The target is a RelE/ParE family toxin of a type II toxin-antitoxin system from Lactiplantibacillus nangangensis.

Target sequence: MYAITSYSAQSDYDEIALFFTRLSQSHQQADVALMRKITHQLNLLAELAPQLGMPHSKKLKGLRYSLYELRPIPERIFYTITTDNQIILLHHYTKRQNKTNSRQIKTAIRHYDVWLKRKEFLQ

Starting nanobody, numbered sequentially along the chain: EVQLQESGGGLVQAGGSLRLSCAASGSLDGVVLRGWYRQAPGKQREVVAVIVADVIIAYVDSVKGRFTISRDNAKNTVYLQMNSLKPEDTAVYYCNVAKFSGGMRNEWGKGTLVTVSS

Predicted starting complex, target first:
């Protein structure tokens, strides 16, 4: 079992925590369905990472970090697996077209850069 | 159907600690999120800490490193350990459960007051 945590921002919000909270309190049927997919895939991730693969997860290539994409379609949740076997959820977005979304990947990488700097500072 | 009872609130000096408990009764089938929220006077209720799908723990940044959410499955109880308390943590703290039940259903406790004095 892997421990799963989320990246948080310094300015009194956590993108991932706010996203899950928003879904949990929504009356929209699409949000309920999305939350069902997310909870299922998070359970698989906790059990099987790093061996979790398509259709649930995909490792992204050509990046300076090991970055993965959880796929509760149409949403994506980027995560990484740290050297101490923790999973960090970094960023989420709704994928609207079948194209590589480099802007969203860059955001996830920036969040992991921030997380790494905080870890060094708190040593 | 699900009833929630918070306990453990009170008055504490800055730098102190409190542990909140939230006991759940009734059916917990379909529960997807358990968490703590707080509401300070004149402010909207805000999330503090959540457990999602029994596998993710997430905190808002203002409490990260000071607060710890945990659960005891045998007692159907969720805890919030609050350390290094600050006056700005003063609020009514509410326990929440979100569950699948045809749609998304939320249950709330009545709240427990935490007052942190300087």
């Amino acid at each position: 079992m892997y421990a799963i945590t989320s990246y948080s921002a310094q300015s009194d919000y956590d993108e991932i925590a706010l996203f899950f909270t928003r879904l949990s309190q929504s009356h929209q049927q699409a949000d309920v369905a999305l939350m069902r997919k997310i909870t299922h895939q998070l359970n698989l991730l906790a059990e099987l990472a790093p061996q979790l693969g398509m259709p649930h997860s995909k490792k992204l290539k050509g990046l300076r970090y090991s970055l993965y994409e959880l796929r509760p379609i149409p949403e994506r949740i980027f995560y990484t697996i740290t050297t101490d076997n923790q999973i960090i959820l970094l960023h989420h977005y709704t994928k609207r077209q079948n194209k590589t979304n480099s802007r969203q990947i860059k955001t996830a990488i920036r969040h992991y850069d921030v997380w790494l700097k905080r870890k060094e500072f708190l040593q | 159907e699900v009833q929630l009872q918070e306990s453990g609130g009170g008055l504490v000096q800055a730098g102190g600690s409190l542990r909140l408990s939230c006991a759940a009764s009734g059916s917990l089938d379909g529960v997807v999120l358990r968490g703590w929220y707080r509401q300070a006077p004149g402010k909207q209720r805000e999330v503090v800490a959540v457990i999602v799908a029994d596998v993710i723990i997430a905190y808002v940044d203002s409490v990260k490193g000071r607060f710890t959410i945990s659960r005891d499955n045998a007692k159907n109880t969720v805890y919030l350990q609050m350390n290094s308390l600050k006056p700005e943590d003063t609020a009514v703290y509410y326990c929440n459960v979100a569950k699948f039940s045809g749609g998304m259903r939320n249950e709330w406790g009545k709240g427990t007051l935490v007052t942190v004095s300087s």

Every structure and change in binding described here is a computed prediction, unconfirmed by measurement.

Step 1. Swap in V to T at position 52, A to Y at 98 and N to F at 106, and the predicted binder ends up much weaker than its parent, the starting design. In the parent, binder V52 rests on target F20, while A98 and N106 in CDR3 meet target S24, the latter through a hydrogen bond to its backbone. The variant cannot be placed reliably, but two new rings may crowd that spot.

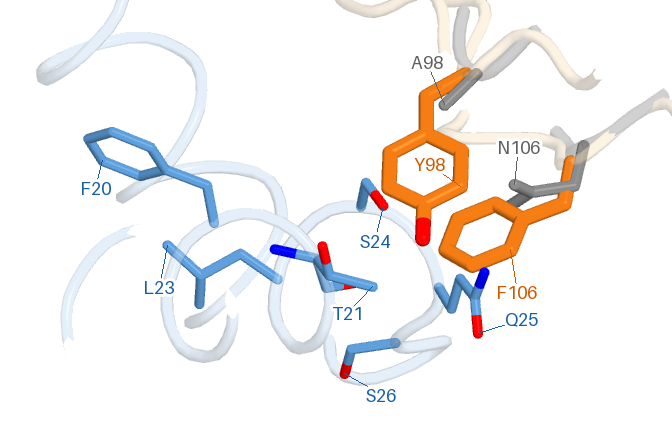
Binder edits N to F at 106 and A to Y at 98, overlaid on the parent's pose near target S24 and Q25, with old side chains gray, new ones orange and target residues blue. The close-ups each come from a single predicted structure, whose polar contacts are dashed; the text goes by what most predictions agree on, which may be fewer bonds.

Step 2. Carrying L to R at position 33, V to I at 55 and N to Q at 106, the binder is expected to attach far less firmly. Its placement is again uncertain. The parent's L33 lies against target F20 and S24, an awkward place for a charge, and its V55 against target L42 and A46. Glutamine keeps the amide at 106 but may overreach.

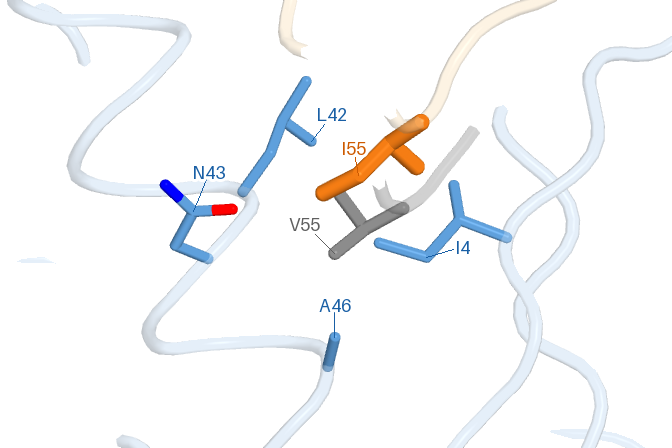
Binder edit V to I at 55, near target I4, L42 and A46.

Step 3. Changing A to P at position 58, Y to D at 59 and A to P at 98 greatly weakens predicted binding. Binder A58 and A98 originally touch target A17 and S24, while Y59 only grazes the surface. No dependable pose emerges. Proline lacks a backbone NH and restricts the chain, so it may distort the strands carrying these residues.

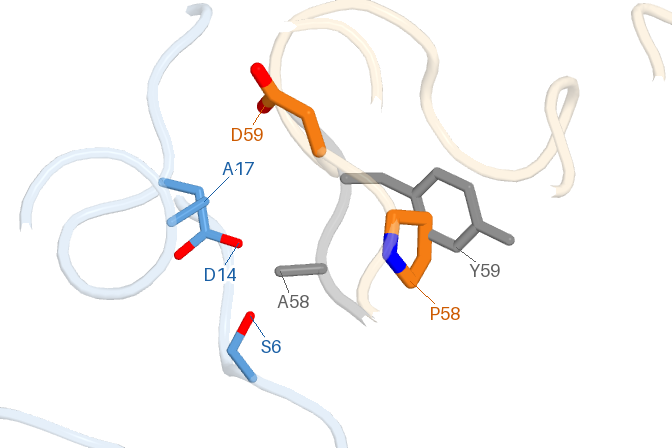
Binder edits Y to D at 59 and A to P at 58, overlaid on the parent's pose near target D14 and A17.

Step 4. Put in L to S at position 33, A to G at 53 and N to P at 106, and the modelled binder is much weaker. With no trustworthy pose, we can only reason from the parent. The edits remove carbon that meets target F20, S24 and T39, along with the amide that bonds to target S24.

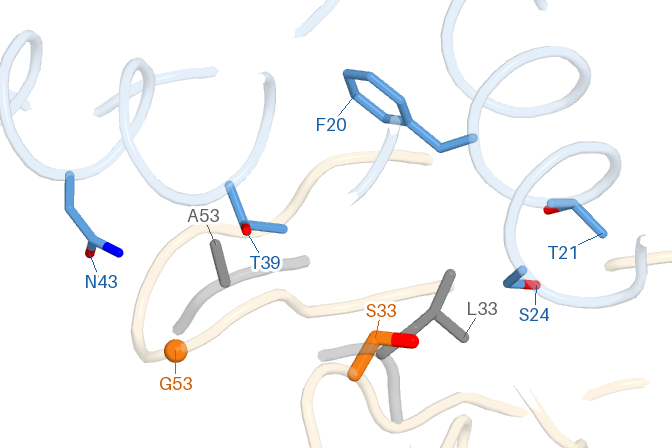
Binder edits L to S at 33 and A to G at 53, overlaid on the parent's pose near target F20, S24 and T39.

Step 5. With D to S at position 29, I to T at 57 and A to S at 58, the binder is predicted to attach more firmly. Binder position 29 has no lasting contact either way. Where I57 only brushed the target, the backbone of T57 hydrogen-bonds to target I4 and T5, so CDR2 now pairs with a target strand. Binder S58 keeps the contact with target A17 and adds a hydrogen bond to target S6. These bonds plausibly explain the gain, and all three edits pass into the new parent.

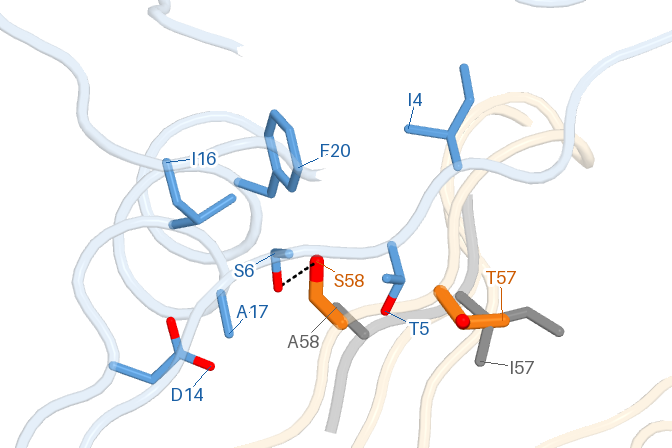
Binder edits A to S at 58 and I to T at 57, beside target I4, T5, S6 and A17.

Step 6. Editing T to H at position 57, S to N at 58 and N to D at 106 sharply weakens computed binding. The model finds no convincing arrangement. Larger residues may disturb the pairing with target I4 and T5, and aspartate at binder 106 cannot donate a hydrogen bond to the backbone of target S24 as asparagine can.

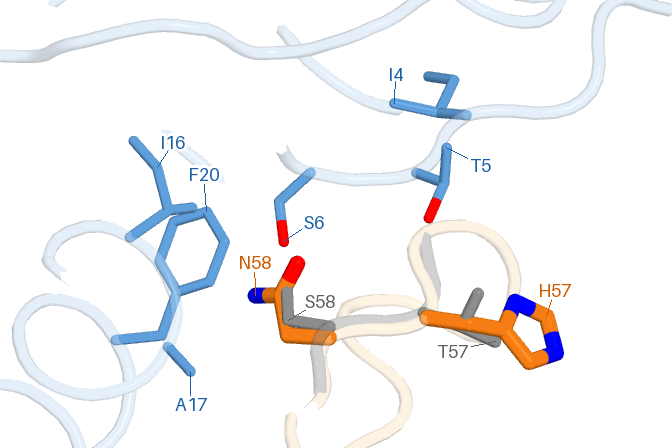
Binder edits S to N at 58 and T to H at 57, overlaid on the parent's pose near target I4, T5 and S6.

Step 7. Swap in S to D at position 29, I to F at 56 and T to I at 57, and the result is a stronger predicted binder. Binder I56 already touches target I4, T5, F20 and L89. F56 keeps these and also reaches S6 and I16, probably filling this largely hydrophobic pocket better. The other edits restore starting residues, and the backbone bonds at binder 57 survive, so they do not require threonine. Binder V55 gains a backbone bond to target I4, while binder L33 shifts from target F20 to T21. This variant becomes the parent.

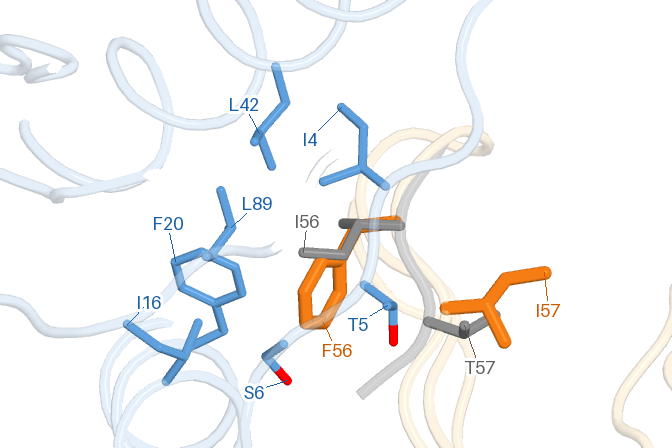
Binder edits I to F at 56 and T to I at 57, among target I4, I16, F20 and L89.

Step 8. Carrying V to I at position 55, F to Y at 100 and N to E at 106, the binder should attach far less firmly, by prediction. Binder Y100 adds a hydrogen bond to the backbone of target L23, and I55 reaches target N43. However, the backbone bonds at 55 and 57 vanish, and E106 bonds to target Q25 instead of S24. Extra bulk at 55 may push the paired strands apart.

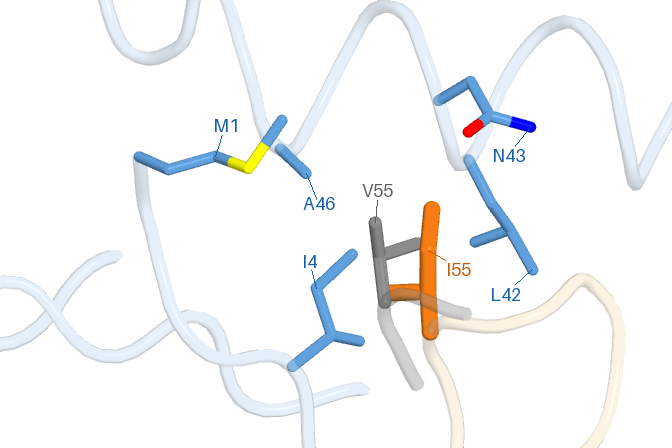
Binder edit V to I at 55, beside target I4, L42, N43 and A46.

Step 9. Changing V to Q at position 32, V to L at 55 and I to Y at 57 greatly weakens modelled binding. Binder Q32 keeps its contacts with target M35 and T39 and gains a hydrogen bond to T39. But binder L55 loses target I4, and Y57 merely skims it. The strand pairing is gone again, which probably outweighs the new bond.

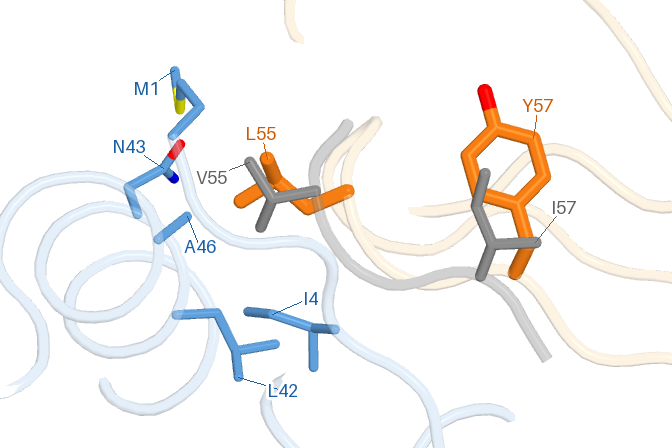
Binder edits V to L at 55 and I to Y at 57, near target I4, L42 and A46.

Step 10. Introduce V to Y at position 55, S to E at 58 and A to V at 98, and the predicted binder is much weaker. Its pose is unresolved. Tyrosine may not fit where the parent's V55 nestles among target I4, L42 and A46. Glutamate also brings a negative charge toward target D14, to which the parent's S58 now hydrogen-bonds.

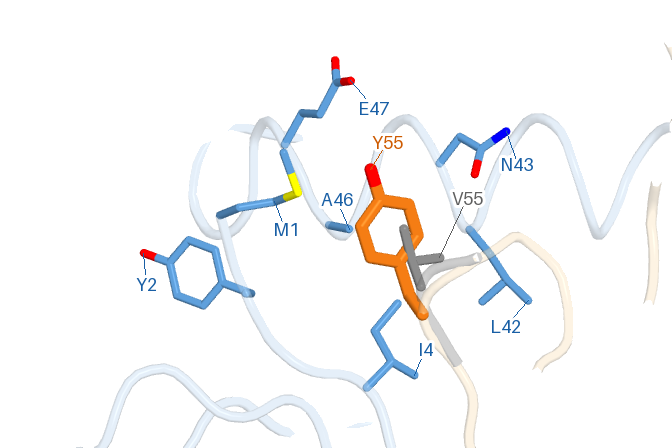
Binder edit V to Y at 55, near target I4, L42, N43 and A46.

Step 11. With A to F at position 53, V to Y at 55 and M to F at 104, the binder is expected to hold far less firmly. No reliable placement is found. The parent's A53 sits against target T39 and L42, and its flexible M104 against target S24 and M35. Rigid rings here and at 55 probably need more room than these helices offer.

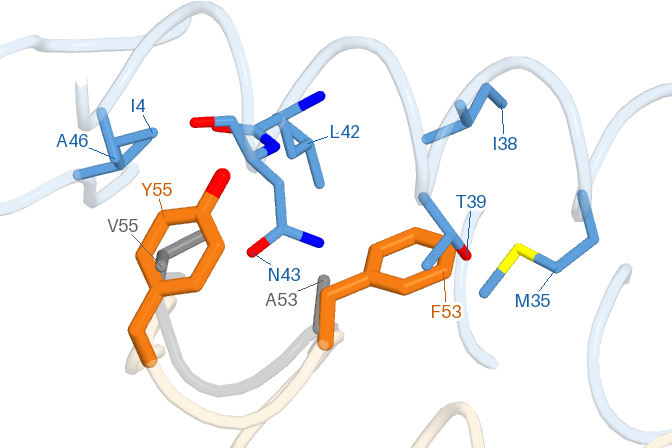
Binder edits A to F at 53 and V to Y at 55, overlaid on the parent's pose near target T39, L42 and A46.

Step 12. Editing V to Y at position 32, L to T at 33 and F to Y at 56 sharply weakens predicted binding. Binder Y32 extends to target S24, while the shorter T33 loses target T21 and hardly meets S24. Binder Y56 keeps the pocket contacts and hydrogen-bonds to target S6, as binder S58 lets go of it. Burying a hydroxyl or losing the leucine could each be costly, and this step cannot separate them.

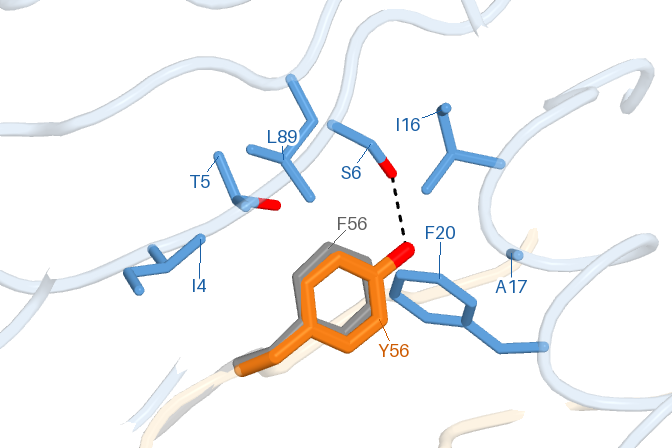
Binder edit F to Y at 56, among target S6, I16, F20 and L89.

Step 13. Swap in A to L at position 53, Y to L at 59 and M to R at 104, and the computed binder ends up much weaker. The variant has no credible pose. Leucine may crowd target T39 and L42, and arginine puts a charge where methionine lay against target S24 and M35. Binder Y59 had little contact to lose.

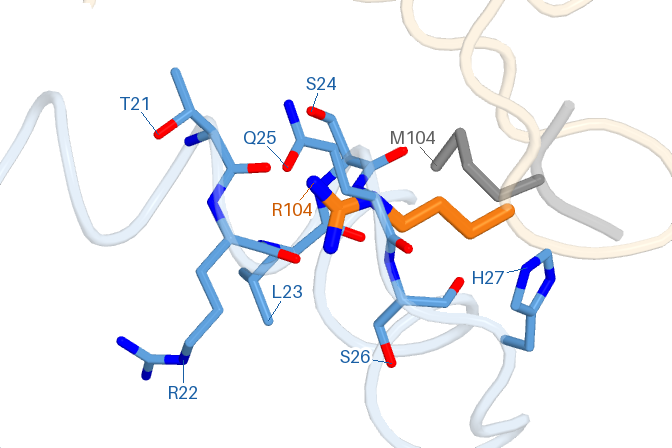
Binder edit M to R at 104, overlaid on the parent's pose near target L23, S24 and Q25.

Step 14. Carrying V to D at position 55, F to E at 100 and G to L at 103, the binder is predicted to attach about as firmly as the parent. Binder D55 gives up side-chain packing with target I4 and L42, but the backbone bonds at 55 and 57 hold. Binder E100 loses target M35 and forms a salt bridge with target R36, which may compensate, while L103 only brushes the surface. Compared with steps 8 and 9, this suggests that size matters more than hydrophobicity at 55. The parent is kept.

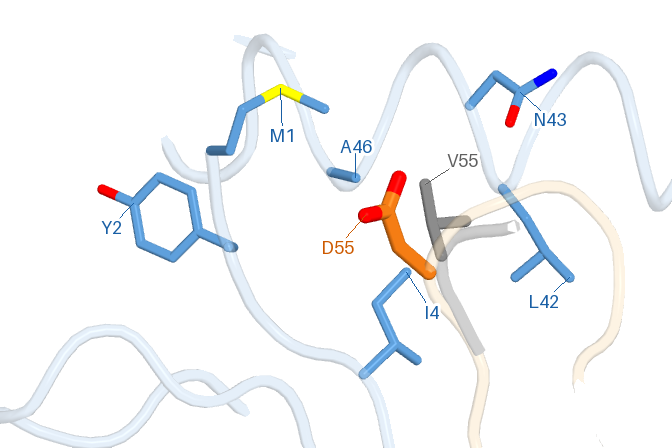
Binder edit V to D at 55, beside target I4, L42 and A46.

Step 15. Changing L to T at position 33, S to W at 58 and F to E at 100 greatly weakens modelled binding. Binder E100 again pairs with target R36, and T33 again loses target T21. Binder W58 meets target D14 and A17, but the backbone bonds at 55 and 57 disappear. The large ring may wedge CDR2 away from the target strand.

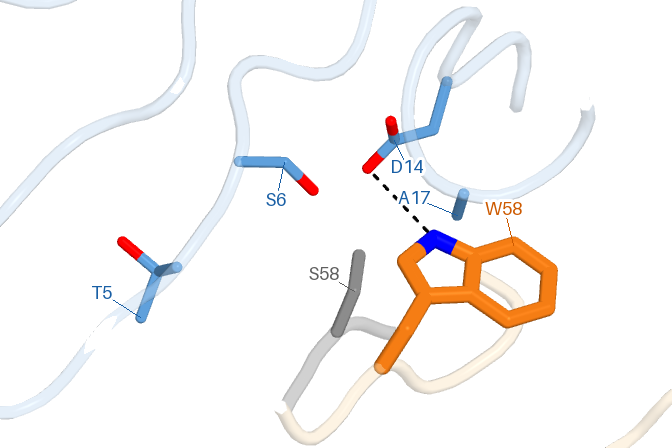
Binder edit S to W at 58, near target S6, D14 and A17.

Step 16. Put in S to R at position 58, F to D at 100 and G to D at 103, and the predicted binder is much weaker. Binder R58 looks well connected, with hydrogen bonds to target S6 and S8 and a salt bridge to D14. Yet binder D100 trades phenylalanine's packing on target V32, M35 and R36 for a backbone hydrogen bond to R36, and D103 holds nothing. Binder M104 also loses target S24 and M35, and binder Y37 releases target Q25. The damage appears to lie mainly around CDR3.

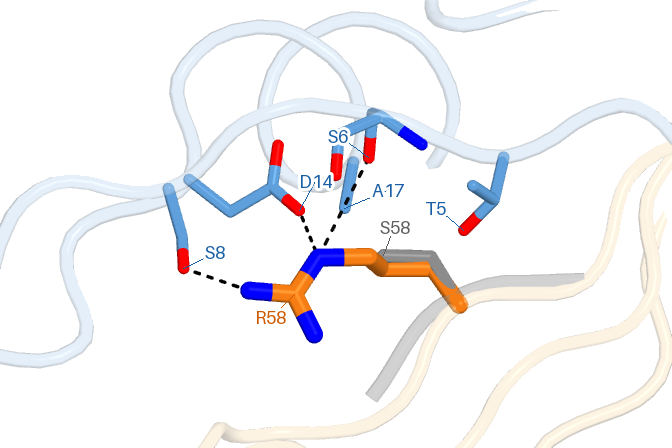
Binder edit S to R at 58, beside target S6, S8 and D14.

Step 17. With V to I at position 52, I to A at 57 and G to Y at 102, the binder is computed to attach far less firmly. Binder I52 still meets target F20, and position 102 stays clear of the target. The backbone bonds at 55 and 57 are lost, however. Alanine favors a strand less than isoleucine or threonine does, which may loosen the pairing, though added bulk at 52 could contribute.

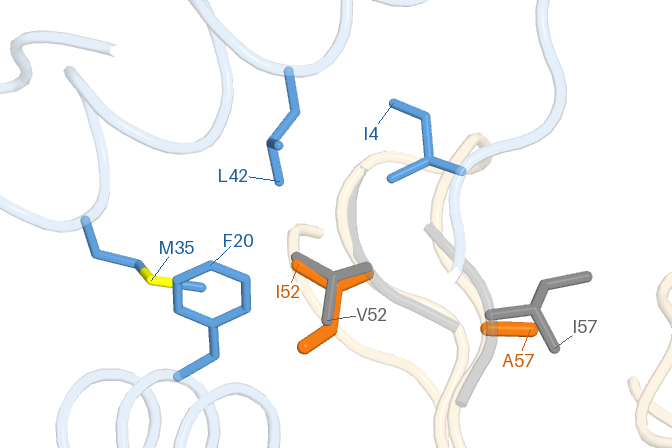
Binder edits V to I at 52 and I to A at 57, near target I4 and F20.

Step 18. Editing R to K at position 34, S to G at 58 and G to D at 102 leaves predicted binding about as it is. Binder position 34 makes no lasting contact, and D102 only grazes target Q29. Binder G58 gives up the hydrogen bonds to target S6 and D14, but the strand pairing persists and framework residue D61 picks up target S8 and A9. Serine's hydroxyl therefore seems dispensable in this combination. The parent stays.

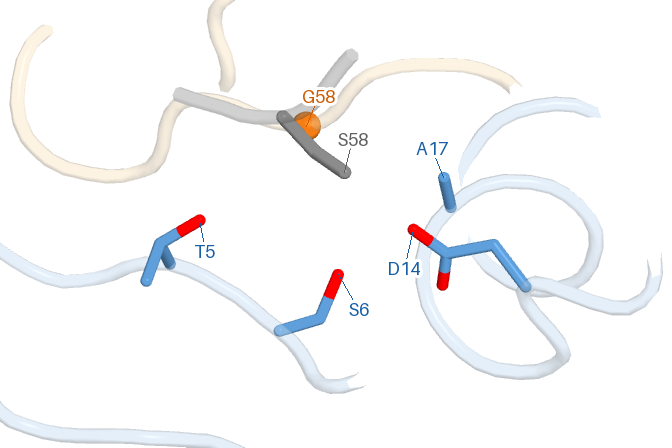
Binder edit S to G at 58, near target S6 and D14.

The best design overall comes from step 7. It has a confidently modelled interface and is predicted to bind far better than the start, with just two net edits: I to F at position 56 and A to S at 58.

Final sequence: EVQLQESGGGLVQAGGSLRLSCAASGSLDGVVLRGWYRQAPGKQREVVAVIVADVFISYVDSVKGRFTISRDNAKNTVYLQMNSLKPEDTAVYYCNVAKFSGGMRNEWGKGTLVTVSS

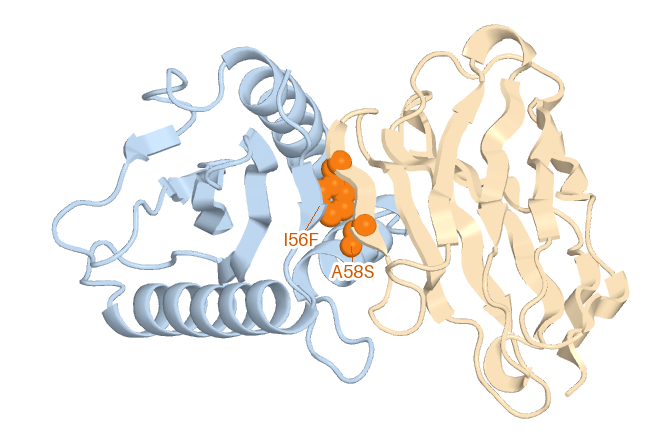
The final complex, with the target pale blue, the binder pale orange and side chains that differ from the start as orange spheres.

Because the edits come in groups, preferences at single positions remain inferences. Above all, the predictions favor a CDR2 whose backbone at 55 and 57 pairs with target I4 and T5, since every variant seen to lose that pairing fares much worse. They favor a compact residue at binder 55, phenylalanine at 56 in the pocket lined by target I4, I16, F20 and L89, a β-branched isoleucine or threonine at 57, and a small residue such as serine at 58.

Along the target's helices, the predictions favor keeping binder L33 against target T21 and S24, V52 against F20, and a small A53 against T39 and L42. In CDR3 they favor binder A98 and M104 near target S24, N106 bonding to its backbone, and F100 against target V32, M35 and R36, where glutamate can be tolerated. They argue against prolines in these segments, extra bulk at binder 53, 55 or 58, and new polar contacts gained at the expense of strand pairing or CDR3 packing.